Reshaping a nanobody against TFB5

The surface this nanobody covered on TFB5 combined an exposed strand with neighbouring helices, where leucines and other nonpolar side chains sat among a few charged and polar ones. The target was subunit TFB5 of the general transcription and DNA repair factor IIH, from Microstromatales incertae sedis, and the binder was a 126-residue VHH. All structures and binding effects described here came from computation, and none was measured.

Target sequence: MRAIRSTLLTCDAALKQLLLSLEESRPNNARFVIEDLDETHLLVDSSMVDEIRSLLQEELDKNSWSLQEGA

Starting nanobody: QVQLVESGGGSVQAGGSLRLSCAASGNISSIYVLGWFRQAPGKEREGVAALIRSSRTPYYADSVKGRFTVSLDNAKNTVYLQMNSLKPEDTALYYCAAGIILLDGKVLKEESYDYWGQGTQVTVSA

Predicted complex (target, then binder):
Amino acid sequence: MRAIRSTLLTCDAALKQLLLSLEESRPNNARFVIEDLDETHLLVDSSMVDEIRSLLQEELDKNSWSLQEGA
Amino acid sequence: QVQLVESGGGSVQAGGSLRLSCAASGNISSIYVLGWFRQAPGKEREGVAALIRSSRTPYYADSVKGRFTVSLDNAKNTVYLQMNSLKPEDTALYYCAAGIILLDGKVLKEESYDYWGQGTQVTVSA
Repeated sequence: MRAIRSTLLTCDAALKQLLLSLEESRPNNARFVIEDLDETHLLVDSSMVDEIRSLLQEELDKNSWSLQEGA
Repeated sequence: QVQLVESGGGSVQAGGSLRLSCAASGNISSIYVLGWFRQAPGKEREGVAALIRSSRTPYYADSVKGRFTVSLDNAKNTVYLQMNSLKPEDTALYYCAAGIILLDGKVLKEESYDYWGQGTQVTVSA
């Protein structure tokens, strides 16, 4: 039942908010956040780490300004 | 898109010093961790040193502690590796790397790094 391996991610606060926003748009079976710990730390499903990296890279490549306060 | 360009490699005799530079460009505002890795012929690439961009907190592999210093010039977006007291076993291709997220316990592991340079050769002769 509780066999989910978890991994602690650390990143800057703006990137964490981007990641949470990306997760909100996913169906429940594709979600990866186990626990939102503080402004720079997330506990995530270890099996999803590669997908999380891909999601971030794709989003940041589309929006090369994305961590700048928008217009 | 982050581009990393290493420079400063070369040949030195044991006991010598070299300073590697890694210039970062592109969408660098998202970079959380900057690292140096090395790969000797026939060996796996290993983490050497890393630095948390915001806090400037450094991390070192045990094999280089006290000899290597990682630092960041934020104005130039350039990370440095000062290598002192070089030994023949430090001979390797040295890579600069940058990561958007840091995985716990893996600051010197490739899994925390998303962008890589092409490497710069360091050769230390006896």

Residues are numbered sequentially along each chain, without an antibody numbering scheme. Each mutant was built on the current lead and compared with it, beginning with the starting nanobody.

The first mutant combined p.Asp104Ser and p.Asp114Ser in CDR3. Asp104 had rested against target Leu8 and shared a backbone hydrogen bond with it, while Asp114 had formed a salt bridge with target Arg53 and a hydrogen bond with Gln57. The pair was predicted to diminish binding. Ser104 preserved the Leu8 contacts, but Ser114 only grazed its partners. The lost charge pairing was the likelier cause, although the mutations were not tested separately.

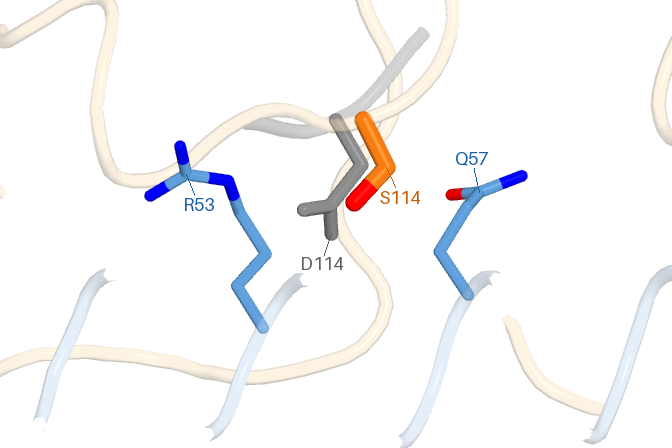
The p.Asp114Ser site beside target Arg53 and Gln57, with the old side chain gray, the new one orange and target residues blue. Each close-up shows one of several predicted models, with close polar atoms joined by dashes; the text goes by what most predictions agree on, which may be fewer bonds.

Next came p.Tyr32Asp in CDR1 with p.Leu103Ile in CDR3. Tyr32 had lain against target Thr10 and Cys11, and Leu103 against target Thr7 and Val49. This mutant was inferior by the score. Asp32 retained only Cys11, and Ile103, which branches closer to the backbone, merely brushed its neighbours. Either loss of packing could have outweighed the contacts that binder residues 102 and 104 gained along the strand.

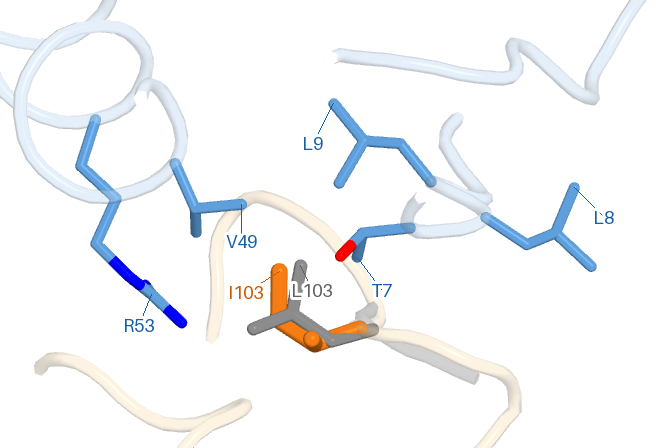
The p.Leu103Ile site with target Thr7, Leu8, Leu9, Val49 and Arg53.

Another pair, p.Leu102Tyr and p.Tyr113Gly, altered two CDR3 residues that used their main chains: Leu102 bonded to the backbone of target Thr10, and Tyr113 to target Arg53. The predicted effect was strongly negative. No reliable bound arrangement emerged, so neither mutation could be singled out.

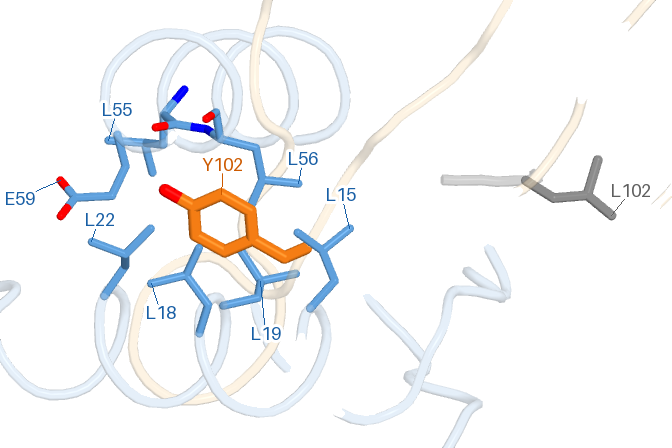
The p.Leu102Tyr mutation overlaid on the earlier pose, near target Leu15, Leu18, Leu19, Leu22, Leu55, Leu56 and Glu59.

With p.Ile101Arg, a positive charge replaced a CDR3 side chain that had nestled against target Leu9 and Cys11. Predicted binding fell sharply, and the complex could not be modelled with confidence. Arginine probably suited this nonpolar patch poorly, since burying a charge without a partner is costly.

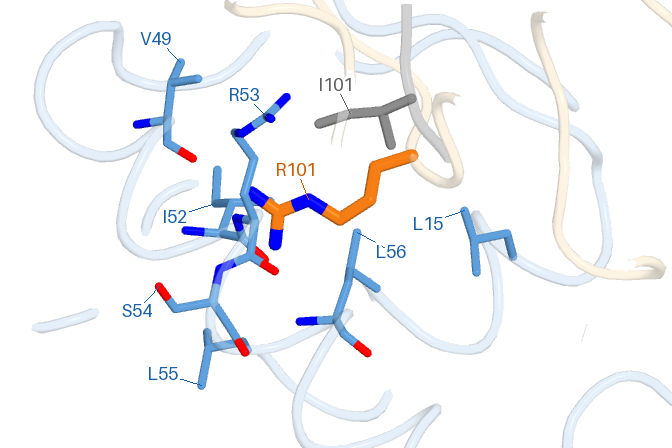
The p.Ile101Arg mutation overlaid on the earlier pose, among target residues including Val49, Ile52, Arg53 and Leu56.

In CDR1, p.Ser30Asp changed a serine that only skimmed target Asp12, Leu15, Leu60 and Leu67. The score rated this mutant inferior. The new carboxylate sat close to Asp12, suggesting repulsion between like charges, and binder Asp114 also lost its hydrogen bond to target Gln57.

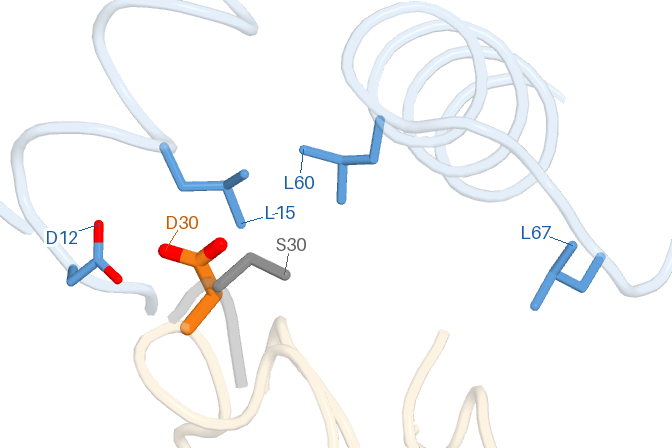
The p.Ser30Asp site with target Asp12, Leu15, Leu60 and Leu67.

The mutation p.Leu102Arg changed, on its own, the binder residue paired with the backbone of target Thr10. It was predicted to diminish binding greatly, and no trustworthy pose was found. Arginine can make the same backbone bond, so the side chain presumably mattered too, perhaps for the shape of the loop.

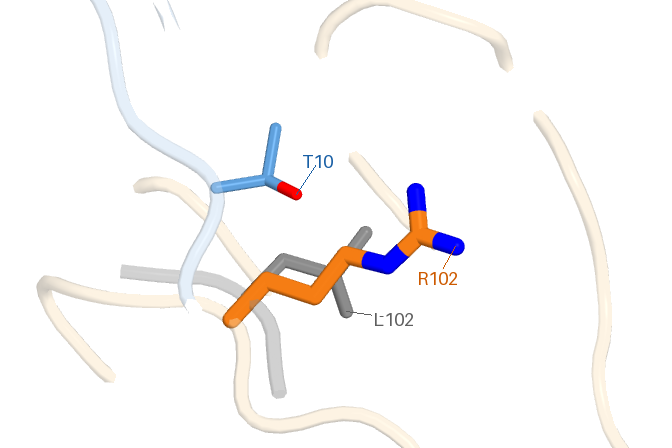
The p.Leu102Arg site next to target Thr10.

Then p.Ile100Val trimmed one carbon from a CDR3 residue touching target Leu15 and Leu60. This mutation was predicted to boost binding, and the mutant became the current lead. Val100 kept Leu15 but gave up Leu60, while binder Tyr115 packed against target Gln57 and hydrogen-bonded to it in place of Asp114. The smaller side chain may have let the loop settle differently.

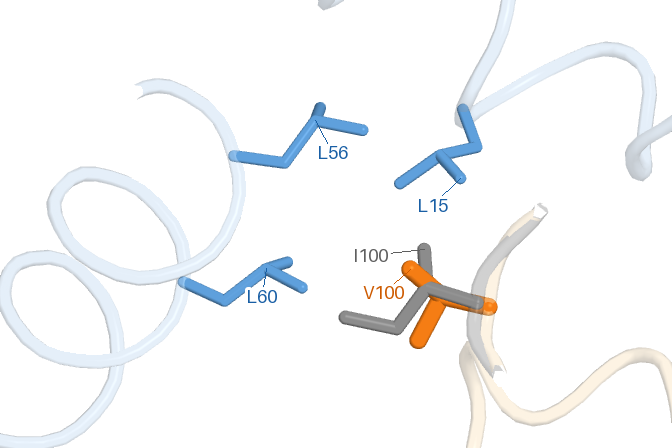
The p.Ile100Val site with target Leu15, Leu56 and Leu60.

On that background, p.Tyr113Asp replaced a binder tyrosine that now made only glancing contact with target Arg53. The mutant was far inferior by the score. Despite the prospect of pairing with the arginine, it yielded no dependable pose. The tyrosine's sparse contacts did not explain so large an effect.

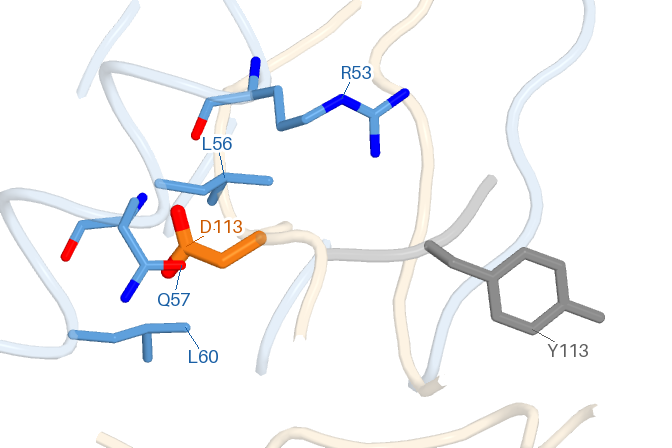
The p.Tyr113Asp mutation overlaid on the earlier pose, with target Arg53, Leu56, Gln57 and Leu60.

One position earlier in CDR3, p.Ser112Gly removed a side chain from a residue that hardly reached target Arg53. The predicted effect was roughly neutral, and the current lead stayed. Gly112 made a backbone hydrogen bond to Arg53 and other contacts appeared, but binder Leu103 slipped off target Val49, so gains and losses may have cancelled.

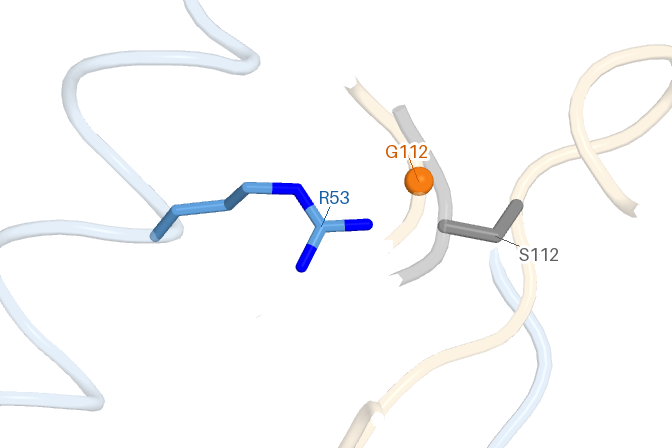
The p.Ser112Gly site beside target Arg53.

The mutation p.Asp114Tyr exchanged the binder's salt-bridge partner for target Arg53 for an aromatic residue. Its predicted effect was heavily negative. Tyr114 packed on target Gln57 and hydrogen-bonded to that residue's backbone and to Asp61, but the salt bridge vanished and binder Tyr115 lost hold of Gln57. Together with the earlier serine mutant, this suggested that the negative charge was hard to replace.

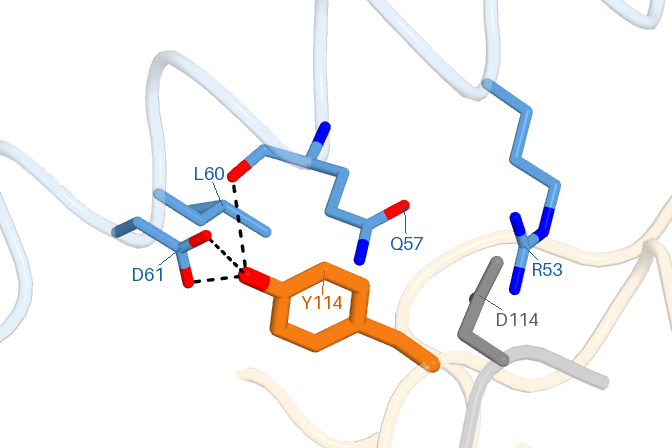
The p.Asp114Tyr site with target Arg53, Gln57, Leu60 and Asp61.

With p.Tyr113Gln, an uncharged polar residue took the place of the binder tyrosine lightly touching target Arg53. Predicted binding dropped steeply, and the pose was again uncertain. Since glycine, aspartate and glutamine had all appeared in mutants without a convincing pose, the ring may have supported the CDR3 conformation.

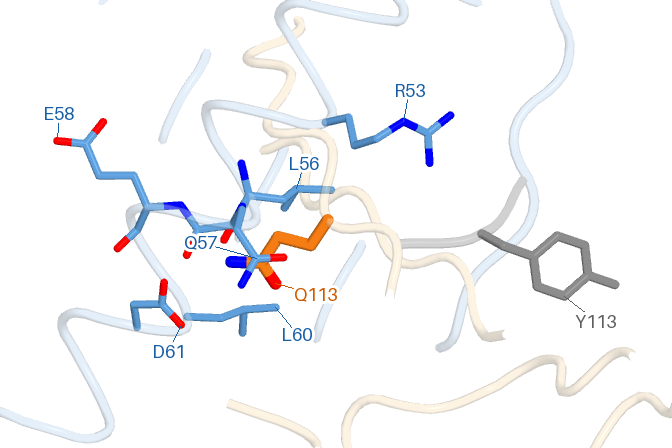
The p.Tyr113Gln mutation overlaid on the earlier pose, near target Arg53, Leu56, Gln57, Glu58, Leu60 and Asp61.

Two phenylalanines arrived together in p.Tyr32Phe and p.Leu102Phe. Binder Tyr32 had covered target Thr10 and Cys11, and Leu102 had paired with the Thr10 backbone. By the score, the mutant was greatly inferior, with no credible docking. Every replacement tried at 102 had been bulkier and had accompanied such a result, hinting at limited room, though the missing Tyr32 hydroxyl could have contributed here.

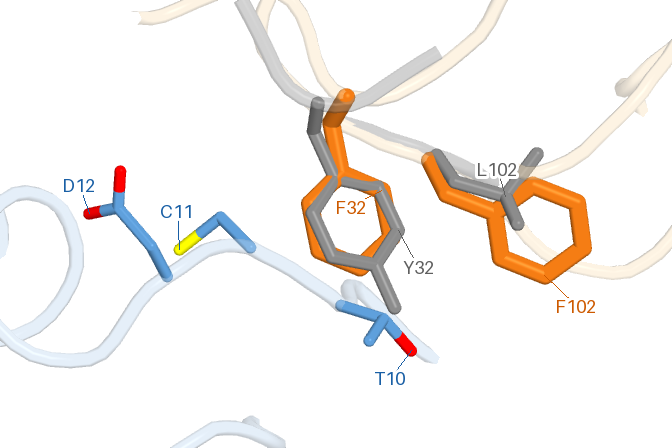
The p.Tyr32Phe and p.Leu102Phe sites with target Thr10, Cys11 and Asp12.

In CDR3, p.Glu111Leu removed the charge from a residue whose backbone hydrogen-bonded to target Arg53. The mutant proved superior by the score and became the current lead, carrying Val100 with it. Leu111 made the same bond and no additional contact, leaving the gain unexplained by the interface. The glutamate had formed no salt bridge with the arginine, so its charge was apparently dispensable.

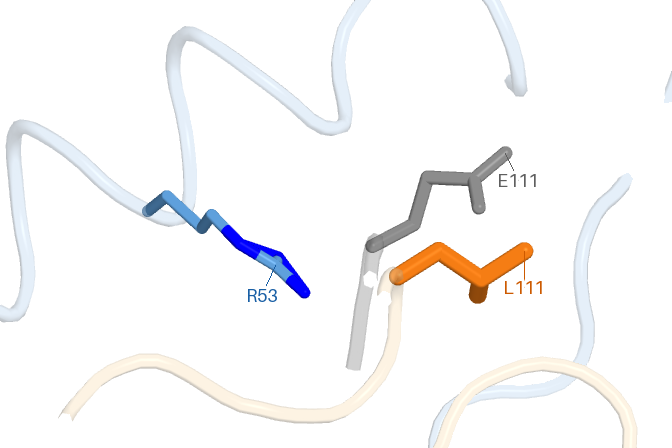
The p.Glu111Leu site beside target Arg53.

The next mutant joined p.Ile101Trp with p.Ser112Thr. In the current lead, Ile101 touched target Leu9 and Leu56, and Ser112 just brushed target Arg53. The predicted effect was positive, and both mutations were carried forward. Trp101 kept those partners and also reached Ile52 and Arg53, while Thr112 made no lasting target contact and binder Asn27 gained contact with target Ser64. A broad ring filling the space between strand and helix was a plausible reason, but the pairing left its share of the credit unproven.

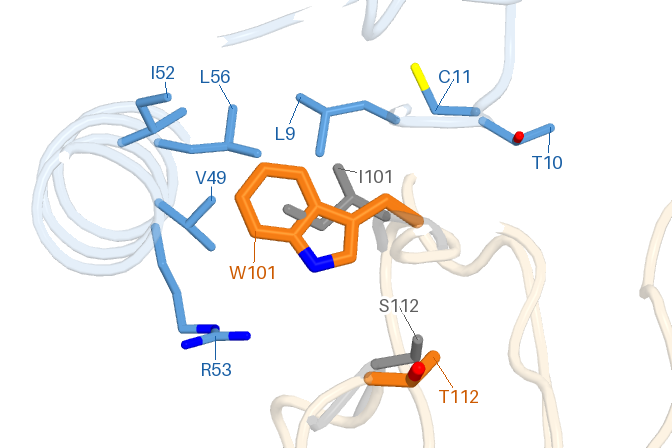
The p.Ile101Trp and p.Ser112Thr sites with target residues including Leu9, Ile52, Arg53 and Leu56.

Then p.Pro58Thr in CDR2 was combined with p.Trp101Phe. Pro58 had no persistent target contact, whereas Trp101 spanned target Leu9, Ile52, Arg53 and Leu56. Predicted binding was essentially unchanged, so neither mutation was kept. Thr58 likewise made no steady contact, and Phe101 held every partner except Ile52, suggesting that a smaller aromatic ring could do much the same job.

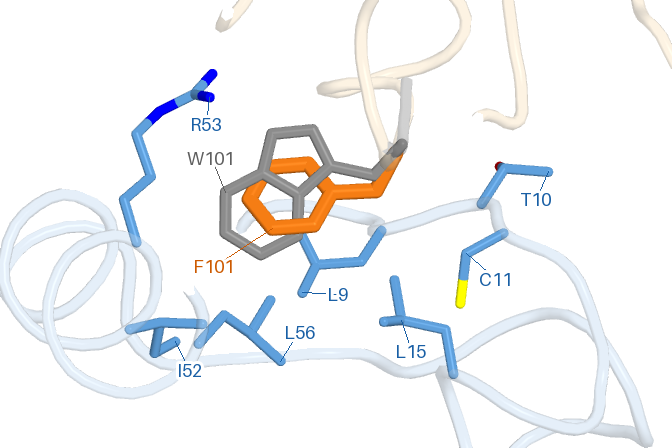
The p.Trp101Phe site with target residues including Leu9, Ile52, Arg53 and Leu56.

The mutation p.Gly99Ala added a methyl group to a CDR3 residue with no steady hold on the target. It was predicted to diminish binding and was not adopted. Ala99 made no stable contact either, yet binder Asn27 lost its packing against target Ser64, and Leu102 its packing against target Thr10. Glycine's compactness or backbone freedom may have helped position the loops.

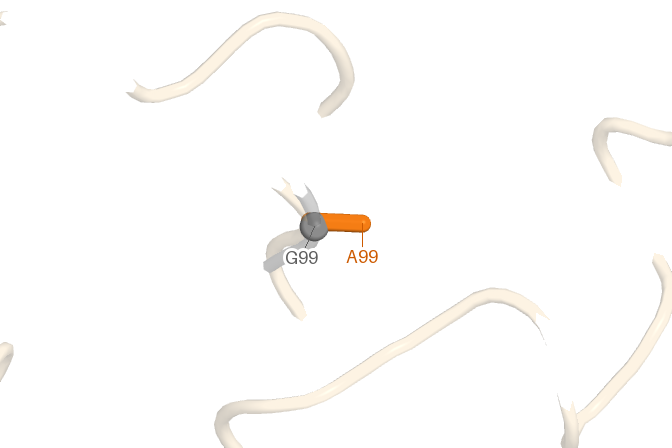
The p.Gly99Ala site, with no target residue close enough to be drawn.

The best design overall carried p.Ile100Val, p.Ile101Trp, p.Glu111Leu and p.Ser112Thr. It was far superior to the starting nanobody by the score, and its interface was predicted with confidence.

Final nanobody: QVQLVESGGGSVQAGGSLRLSCAASGNISSIYVLGWFRQAPGKEREGVAALIRSSRTPYYADSVKGRFTVSLDNAKNTVYLQMNSLKPEDTALYYCAAGVWLLDGKVLKELTYDYWGQGTQVTVSA

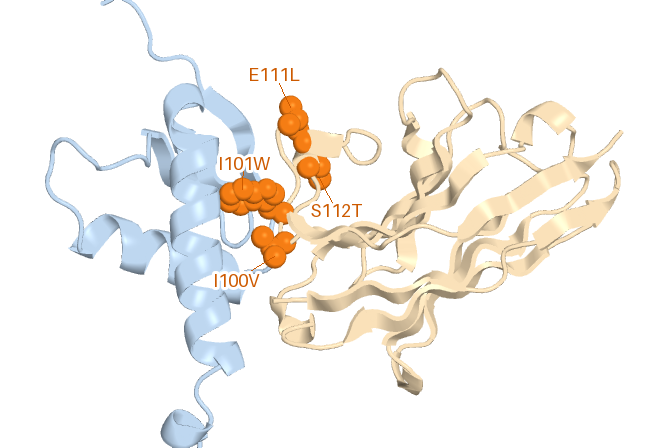
The whole final complex, with the target pale blue, the binder pale orange and side chains that differ from the start shown as orange spheres.

For this target, the predictions favored a CDR3 that paired with the exposed strand and packed against the adjacent helices. Binder Leu102 and Asp104 made backbone bonds to target Thr10 and Leu8, with Leu103 covering target Thr7 and Val49 and Tyr32 covering target Thr10 and Cys11. The preferred packing used a compact valine at binder position 100 against target Leu15, and an aromatic ring at 101 against target Leu9, Arg53 and Leu56. On the polar side, the models favored binder Asp114 opposite target Arg53, Tyr115 against target Gln57, and leucine over glutamate at 111.

The predictions argued against arginine at binder position 101, bulkier residues at 102, a negative charge at 30 near target Asp12, and loss of the charge at 114. They also favored keeping binder Gly99 and Tyr113, which made little direct contact but may have held the loop in shape.